# A nanobody against ferrous iron transport protein A

Our target is ferrous iron transport protein A, a small bacterial protein involved in iron uptake.

Target sequence: MVLQEKILLKDTVDDLKVKLVKVDAGQMLKARLAAMGLLPGVEFRVINNNHPGPLVIDLKGARIALGRGMAGKIFVKTSDHLKI

Starting nanobody: EVQLQASGGGLVQAGGSLRLSCAASGRTSGLLAMAWFRQAPGKEREFVTAIFWGSGDSSYTDSVKGRFTISRDNAKNTVYLEMNSLKPEDTAVYYCATGPNVSSETIGNRGAYDYWGQGTQVTVSS

This is the structural model for those sequences.
């Protein structure tokens, strides 16, 4: 049985494909993320999260740098990791 | 396949310290967290601590909080467990575990982890 997984964006690793589940933040931050296309249901790939500094994602070909505080307020699901 | 090598166990007197290491090798891409579990004779494996590879955020079971510290070195695919103020009840085989499907809600659940090391014995004498 595979458990459904919701993880903070800050906890993800490089090359992981994810779908945005929710943003747990105030209206101003939600609006800023929405303006960049980061809305519930959107899919994107984590480019770089293994080093100090901002988390970088690939959203529909655009590279977006997110601060780690911001990444700690974004919940995602990982893409299918098929298990036996 | 992922292989995990745990090391650093040994015999120590109560109040003493040990540092465990767990190195991951093989297909390590996509692993989200590394955890330490322990198993005393006659008991089930129990969660001790874990760390997320990405954020470095960590979680601890209550009985080790303030005494144990987990850390990671992403470049070496290795986590460390610094164990201080050891007590006889800390005696166990310590297992490291990792996987691609661990979340903050499942980080303490043994079933969330796909790959396991062979363990290292920690014995704390009174």
């Amino acid at each position: 049985m595979v458990l459904q997984e919701k993880i903070l964006l800050k906890d993800t690793v490089d090359d992981l494909k994810v779908k945005l589940v929710k943003v747990d933040a105030g209206q101003m931050l939600k609006a800023r993320l929405a303006a960049m296309g980061l809305l519930p249901g959107v899919e994107f790939r984590v480019i770089n999260n293994n080093h100090p500094g901002p988390l970088v994602i690939d959203l529909k070909g655009a590279r977006i740098a997110l601060g780690r505080g911001m990444a700690g307020k974004i919940f995602v699901k990982t893409s299918d990791h098929l298990k036996i | 396949e992922v292989q995990l090598q745990a090391s650093g166990g040994g015999l120590v007197q109560a109040g003493g310290s040990l540092r465990l290491s767990c190195a991951a090798s093989g297909r390590t891409s996509g692993l989200l967290a590394m955890a330490w579990f322990r198993q005393a004779p006659g008991k089930e494996r129990e969660f001790v601590t874990a760390i997320f590879w990405g954020s470095g955020d960590s979680s601890y079971t209550d009985s080790v909080k303030g005494r144990f510290t987990i850390s990671r070195d992403n470049a070496k695919n290795t986590v460390y467990l610094e164990m201080n103020s050891l007590k006889p009840e800390d005696t166990a085989v310590y297992y490291c575990a990792t996987g691609p499907n661990v979340s903050s809600e499942t980080i303490g659940n043994r079933g969330a982890y796909d790959y396991w090391g062979q363990g290292t014995q920690v014995t704390v004498s009174s």

The site centres on the target's N-terminal stretch, V2 to V13, with L16, N49, R68 and T78 nearby. Numbering runs sequentially along each chain, not by an antibody scheme. All structures and binding effects here are computed, not measured in a laboratory.

Each step is compared with the baseline, the best design so far. We begin with the starting nanobody, which the model cannot place reliably on the target.

## The CDR loops

True or false: with D57T in CDR2, predicted binding falls below the baseline's. True, it binds less well. The swap removes a negative charge, but neither version has a trustworthy pose, so we cannot name a lost contact.

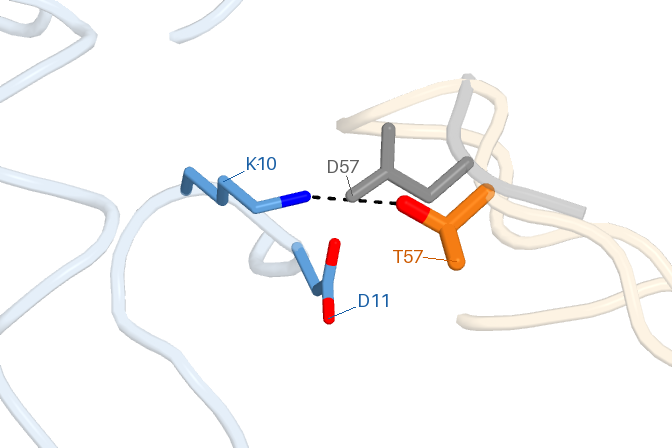
D57T near target K10 and D11, with the old side chain gray, the new one orange and target residues blue. These views use one predicted model apiece and draw its polar contacts as dashes; the discussion ignores those that don't recur across predictions.

Would you call E105D, in CDR3, better, worse or a tie? A predicted tie. The acid is shortened and keeps its charge, and the nanobody still finds no settled position.

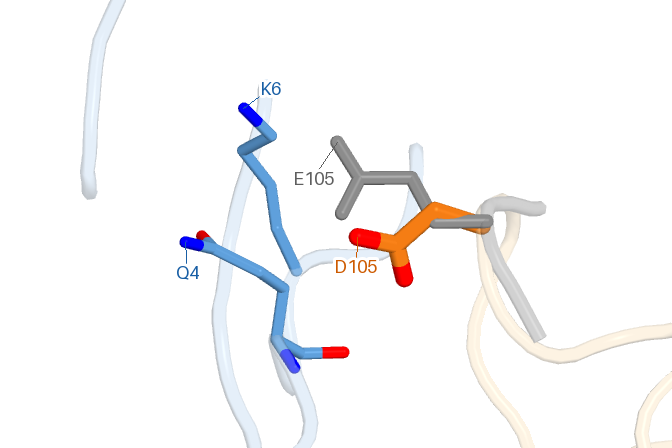
E105D near target Q4 and K6.

Does G30R, in CDR1, strengthen predicted binding? No, it roughly matches the baseline. Arginine brings length and positive charge, yet no dependable pose emerges.

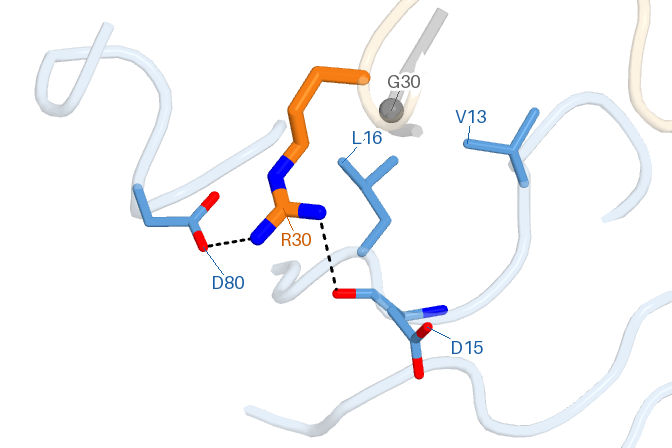
G30R near target V13, D15, L16 and D80.

Is it true that L32H, G54H and D114Q, one in each CDR, weaken predicted binding? It is. With simultaneous swaps and no reliable contacts, we cannot assign the blame.

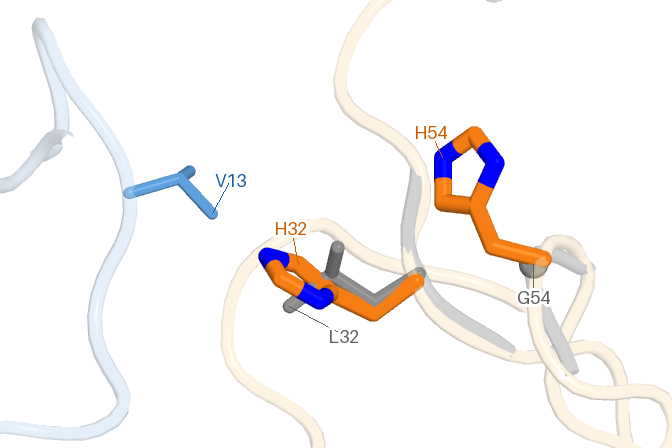
G54H and L32H near target V13, with the old binder laid onto the new pose.

Where does G54R, in CDR2, belong: better, worse or tied? Worse, by prediction. Glycine may offer room or backbone freedom that a large residue takes away, though the pose is too uncertain to tell.

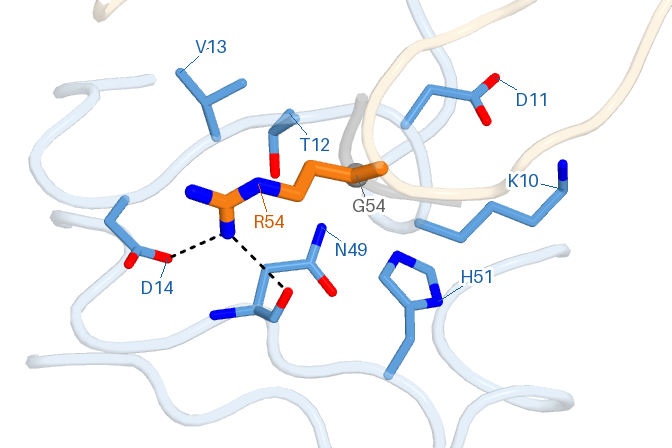
G54R near target K10 to D14, N49 and H51.

Does G111D, in CDR3, bring stronger binding? No, the prediction is about level. The added acid leaves the placement unresolved, and the starting nanobody remains our baseline.

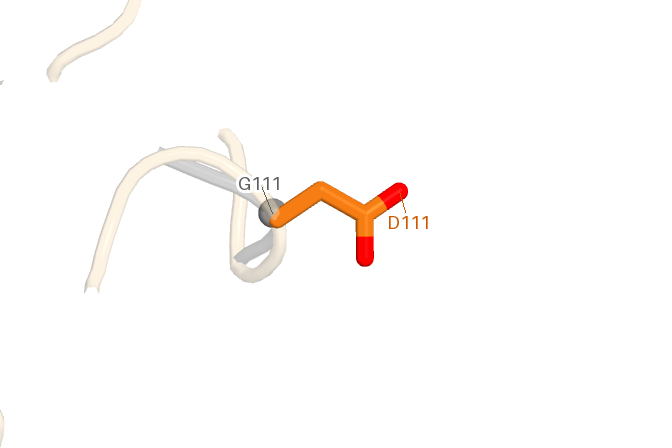
G111D, with the old binder laid onto the new pose and no target residue close enough to draw.

## Where CDR3 and CDR2 meet the target

True or false: P100T, in CDR3, lowers predicted binding. False; it binds far better, and we carry it forward. A credible pose appears, although binder T100 only grazes target T78. Proline restricts the backbone and lacks an amide hydrogen, so replacing it may let CDR3 take a shape that fits.

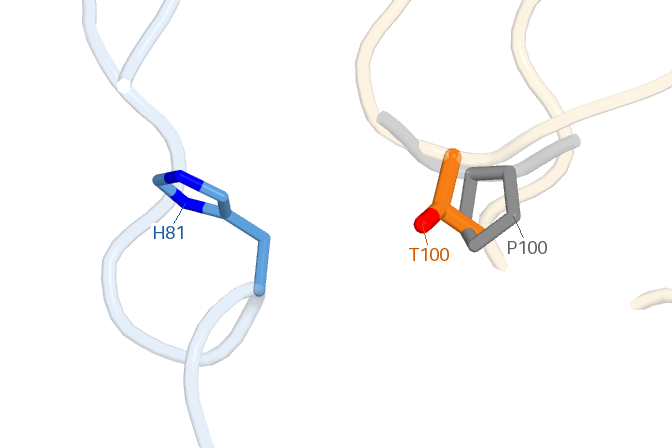
P100T near target H81.

Better, worse or a tie for S55A, in CDR2? Better in the model, and it joins the baseline. Binder S55 lay against target K10 and D11, hydrogen bonding to the K10 backbone, to D11 and to H51. Alanine merely brushes target N49 to P52 and R68.

Elsewhere, binder N101 loses its hold on target L3 and E5. In exchange, binder L32 meets target T12, and binder S103 hydrogen bonds to target D11 and the L8 backbone. The gain may come from this rearrangement.

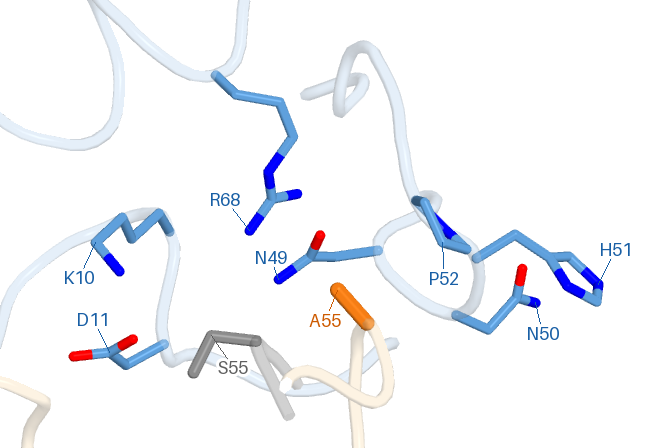
S55A near target K10, D11, N49 to P52 and R68.

Do F52M and G54N in CDR2, with E105Y in CDR3, improve predicted binding? No, it weakens sharply, and the reliable pose is gone. Binder F52 had rested on target D11, G54 had skimmed T12, V13 and N49 to H51, and E105 had lain against F75. Losing the ring, filling the glycine's space or replacing the acid could each be responsible.

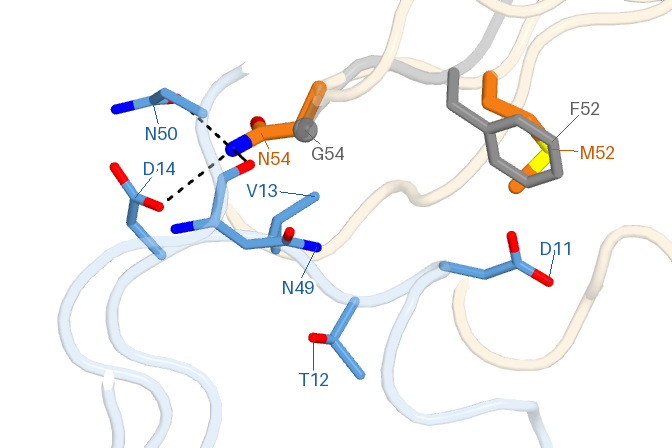
G54N and F52M near target D11 to D14, N49 and N50.

## Around target K10 and D11

True or false: S104R, in CDR3, is predicted to bind less well than the baseline. True, and by a wide margin. Binder S104 hydrogen bonded to target K10 and D11; with arginine, no convincing pose survives. In this setting, the long, positive side chain may not fit where the small hydroxyl did.

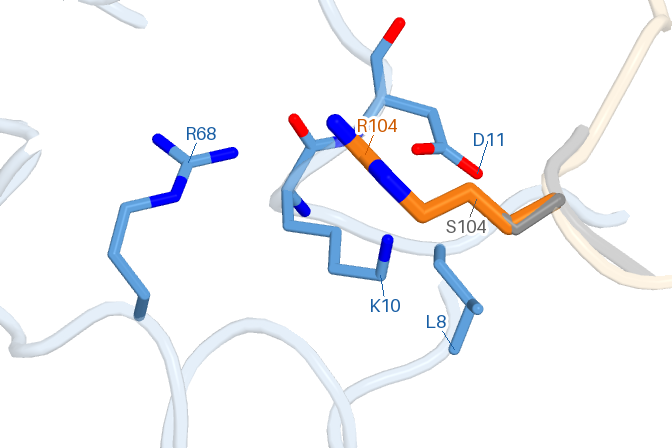
S104R near target L8, K10, D11 and R68, with the variant laid onto the earlier design's pose.

How would you rate L32F, A55S and S103G, spread over the three CDRs? Far worse, the model says. Binder F32 keeps leucine's contacts with target I7, T12 and V13 and adds L16 and T78, while S55 bonds to target D11 and H51. But glycine at binder 103 gives up serine's packing on target I7 and its bonds to L8 and D11.

The pose shifts, and binder S104 trades bonds with target K10 and D11 for the backbone of K6 and L8. No single swap can be blamed, but new contacts clearly do not guarantee a better prediction.

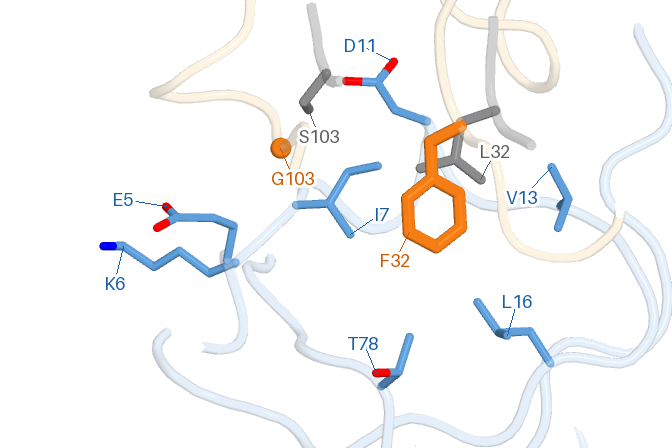
L32F and S103G near target E5 to I7, D11, V13, L16 and T78.

Does A55S in CDR2, with V102I and S104R in CDR3, strengthen predicted binding? Yes, and this becomes the baseline. The pose shifts, and binder S55 again bonds to target D11 and the K10 backbone. Binder R104 replaces serine's hydrogen bonds with a salt bridge to D11 and packing on L8, despite the like charge of K10 nearby. Binder I102, like valine, only grazes target I7.

Binder N101 regains target L3 and E5, while L32 leaves target T12 and S103 leaves I7 and L8. Remember that S104R alone did badly. Its effect apparently depends on the accompanying swaps, so the credit goes to the combination.

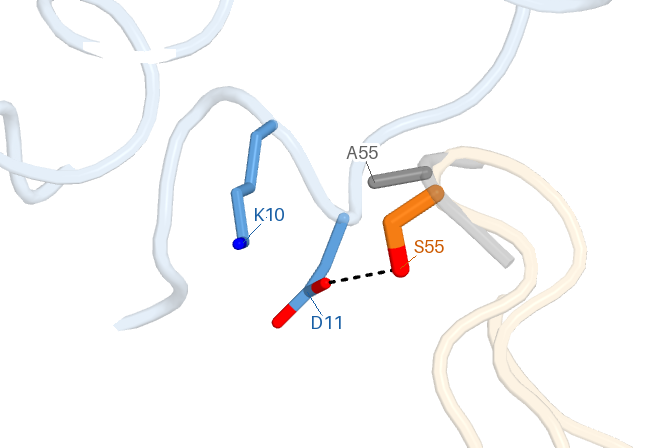
A55S near target K10 and D11, with the old binder laid onto the new pose.

## Side chains facing target V13, and the CDR3 loop

Is it true that L31M, W53Y and R110L, one per CDR, reduce predicted binding? No, it holds about level, so the baseline stays. Binder positions 31 and 53 only brush target V13, before and after, and 110 has no lasting contact.

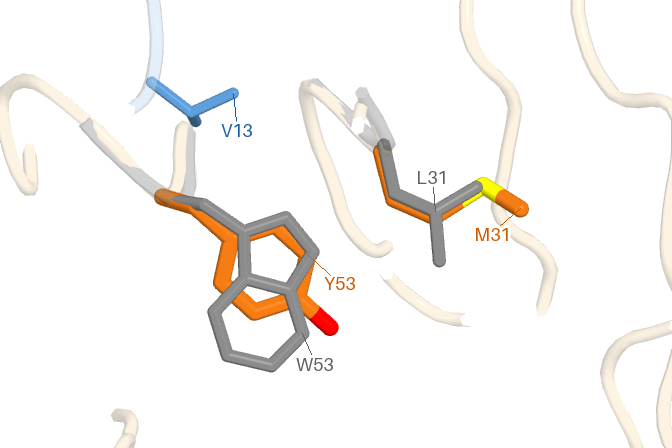
L31M and W53Y near target V13.

And L31M alone: better, worse or tied? Tied in the prediction. One greasy side chain replaces another, with the same glancing touch on target V13.

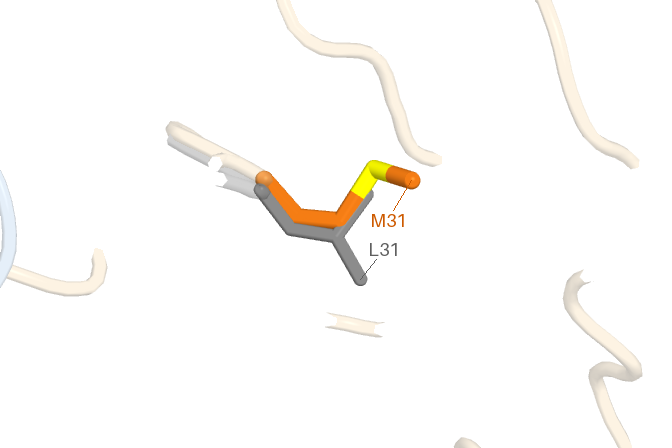
L31M, with no target residue close enough to draw.

Does R104K, in CDR3, give stronger predicted binding? No, it is far weaker. Lysine keeps the positive charge beside target K10 but loses the salt bridge to D11 and the packing on L8. Binder L32 also comes off target I7. Arginine's longer reach and flat, hydrogen-bonding tip probably do what charge alone cannot.

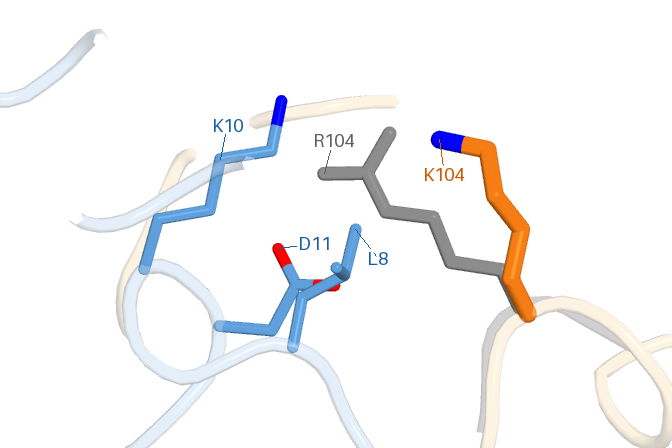
R104K near target L8, K10 and D11.

True or false: L31M in CDR1, with G108R and R110L in CDR3, hurts predicted binding. False; it binds about as well. Binder M31 still skims target V13, and neither CDR3 position engages the target steadily.

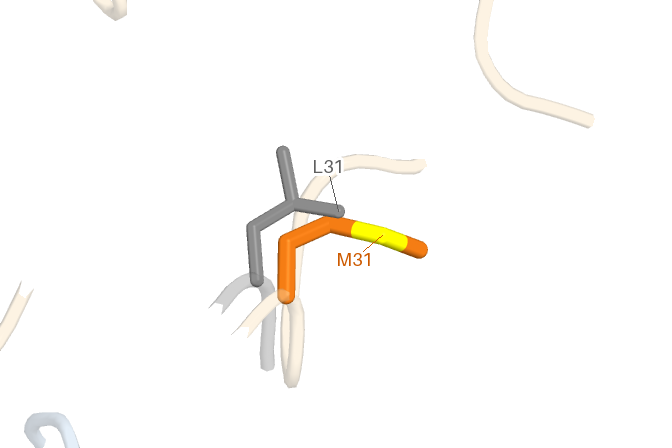
L31M within the combined variant, with no target residue close enough to draw.

Which verdict fits G108R alone: better, worse or tie? A predicted tie. Neither glycine nor arginine holds a contact here, which probably explains why so large a change is tolerated.

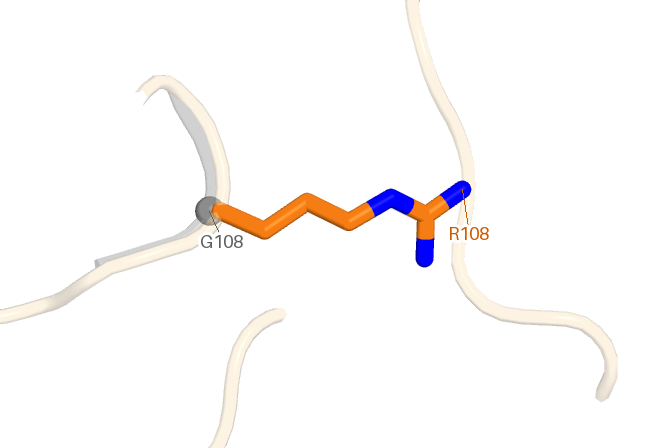
G108R, with no target residue close enough to draw.

Does R110L alone improve predicted binding? No, it matches the baseline, which we keep. Trading charge for a hydrophobic side chain makes little difference at a position with no persistent target contact.

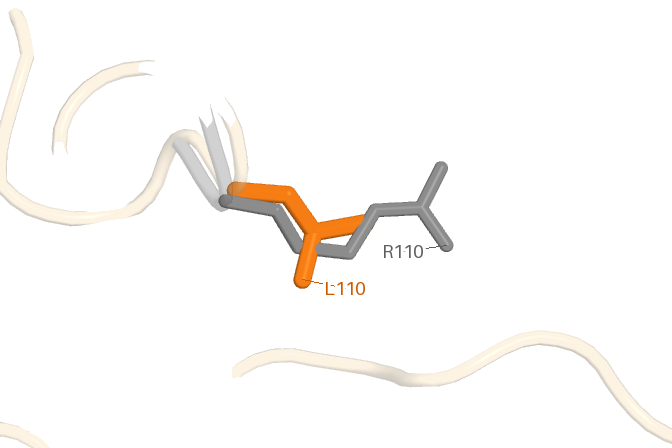
R110L, with no target residue close enough to draw.

## The whole interface

The best design carries P100T, V102I and S104R, with position 55 back to serine. It is predicted to bind far better than the start, though its modelled interface is only moderately certain.

Final nanobody: EVQLQASGGGLVQAGGSLRLSCAASGRTSGLLAMAWFRQAPGKEREFVTAIFWGSGDSSYTDSVKGRFTISRDNAKNTVYLEMNSLKPEDTAVYYCATGTNISRETIGNRGAYDYWGQGTQVTVSS

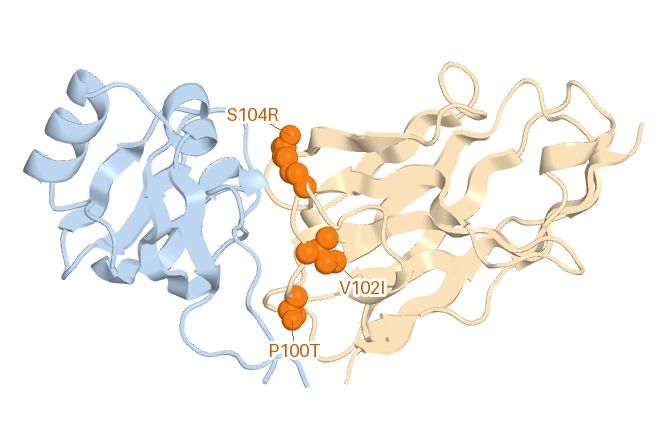
The final complex, with the target pale blue, the binder pale orange and side chains that differ from the start as orange spheres.

So what does this target want? The predictions favor a binder gathered around target K10 and D11. In the final pose, binder R104 forms a salt bridge with D11 and packs on L8, while the aromatic F52 rests on D11. The acidic D57 pairs with K10, despite lying near D11. Binder S55 hydrogen bonds to both, although alanine did better in an earlier setting.

Along the target's N-terminal loop, they favor compact polar residues: binder N101 bonds to the backbone of L3 and E5, S103 bonds to E5, and T106 lies against it. The hydrophobic L32 covers target I7 and V13. Threonine is preferred to proline at binder 100, probably for the loop shape it allows.

The predictions argue against lysine at 104, and against arginine there without its accompanying swaps. Less firmly, they discourage bulk at 54 and removing the acid at 57. Binder positions 31, 53, 108 and 110 accept the swaps tried but offer no predicted gain.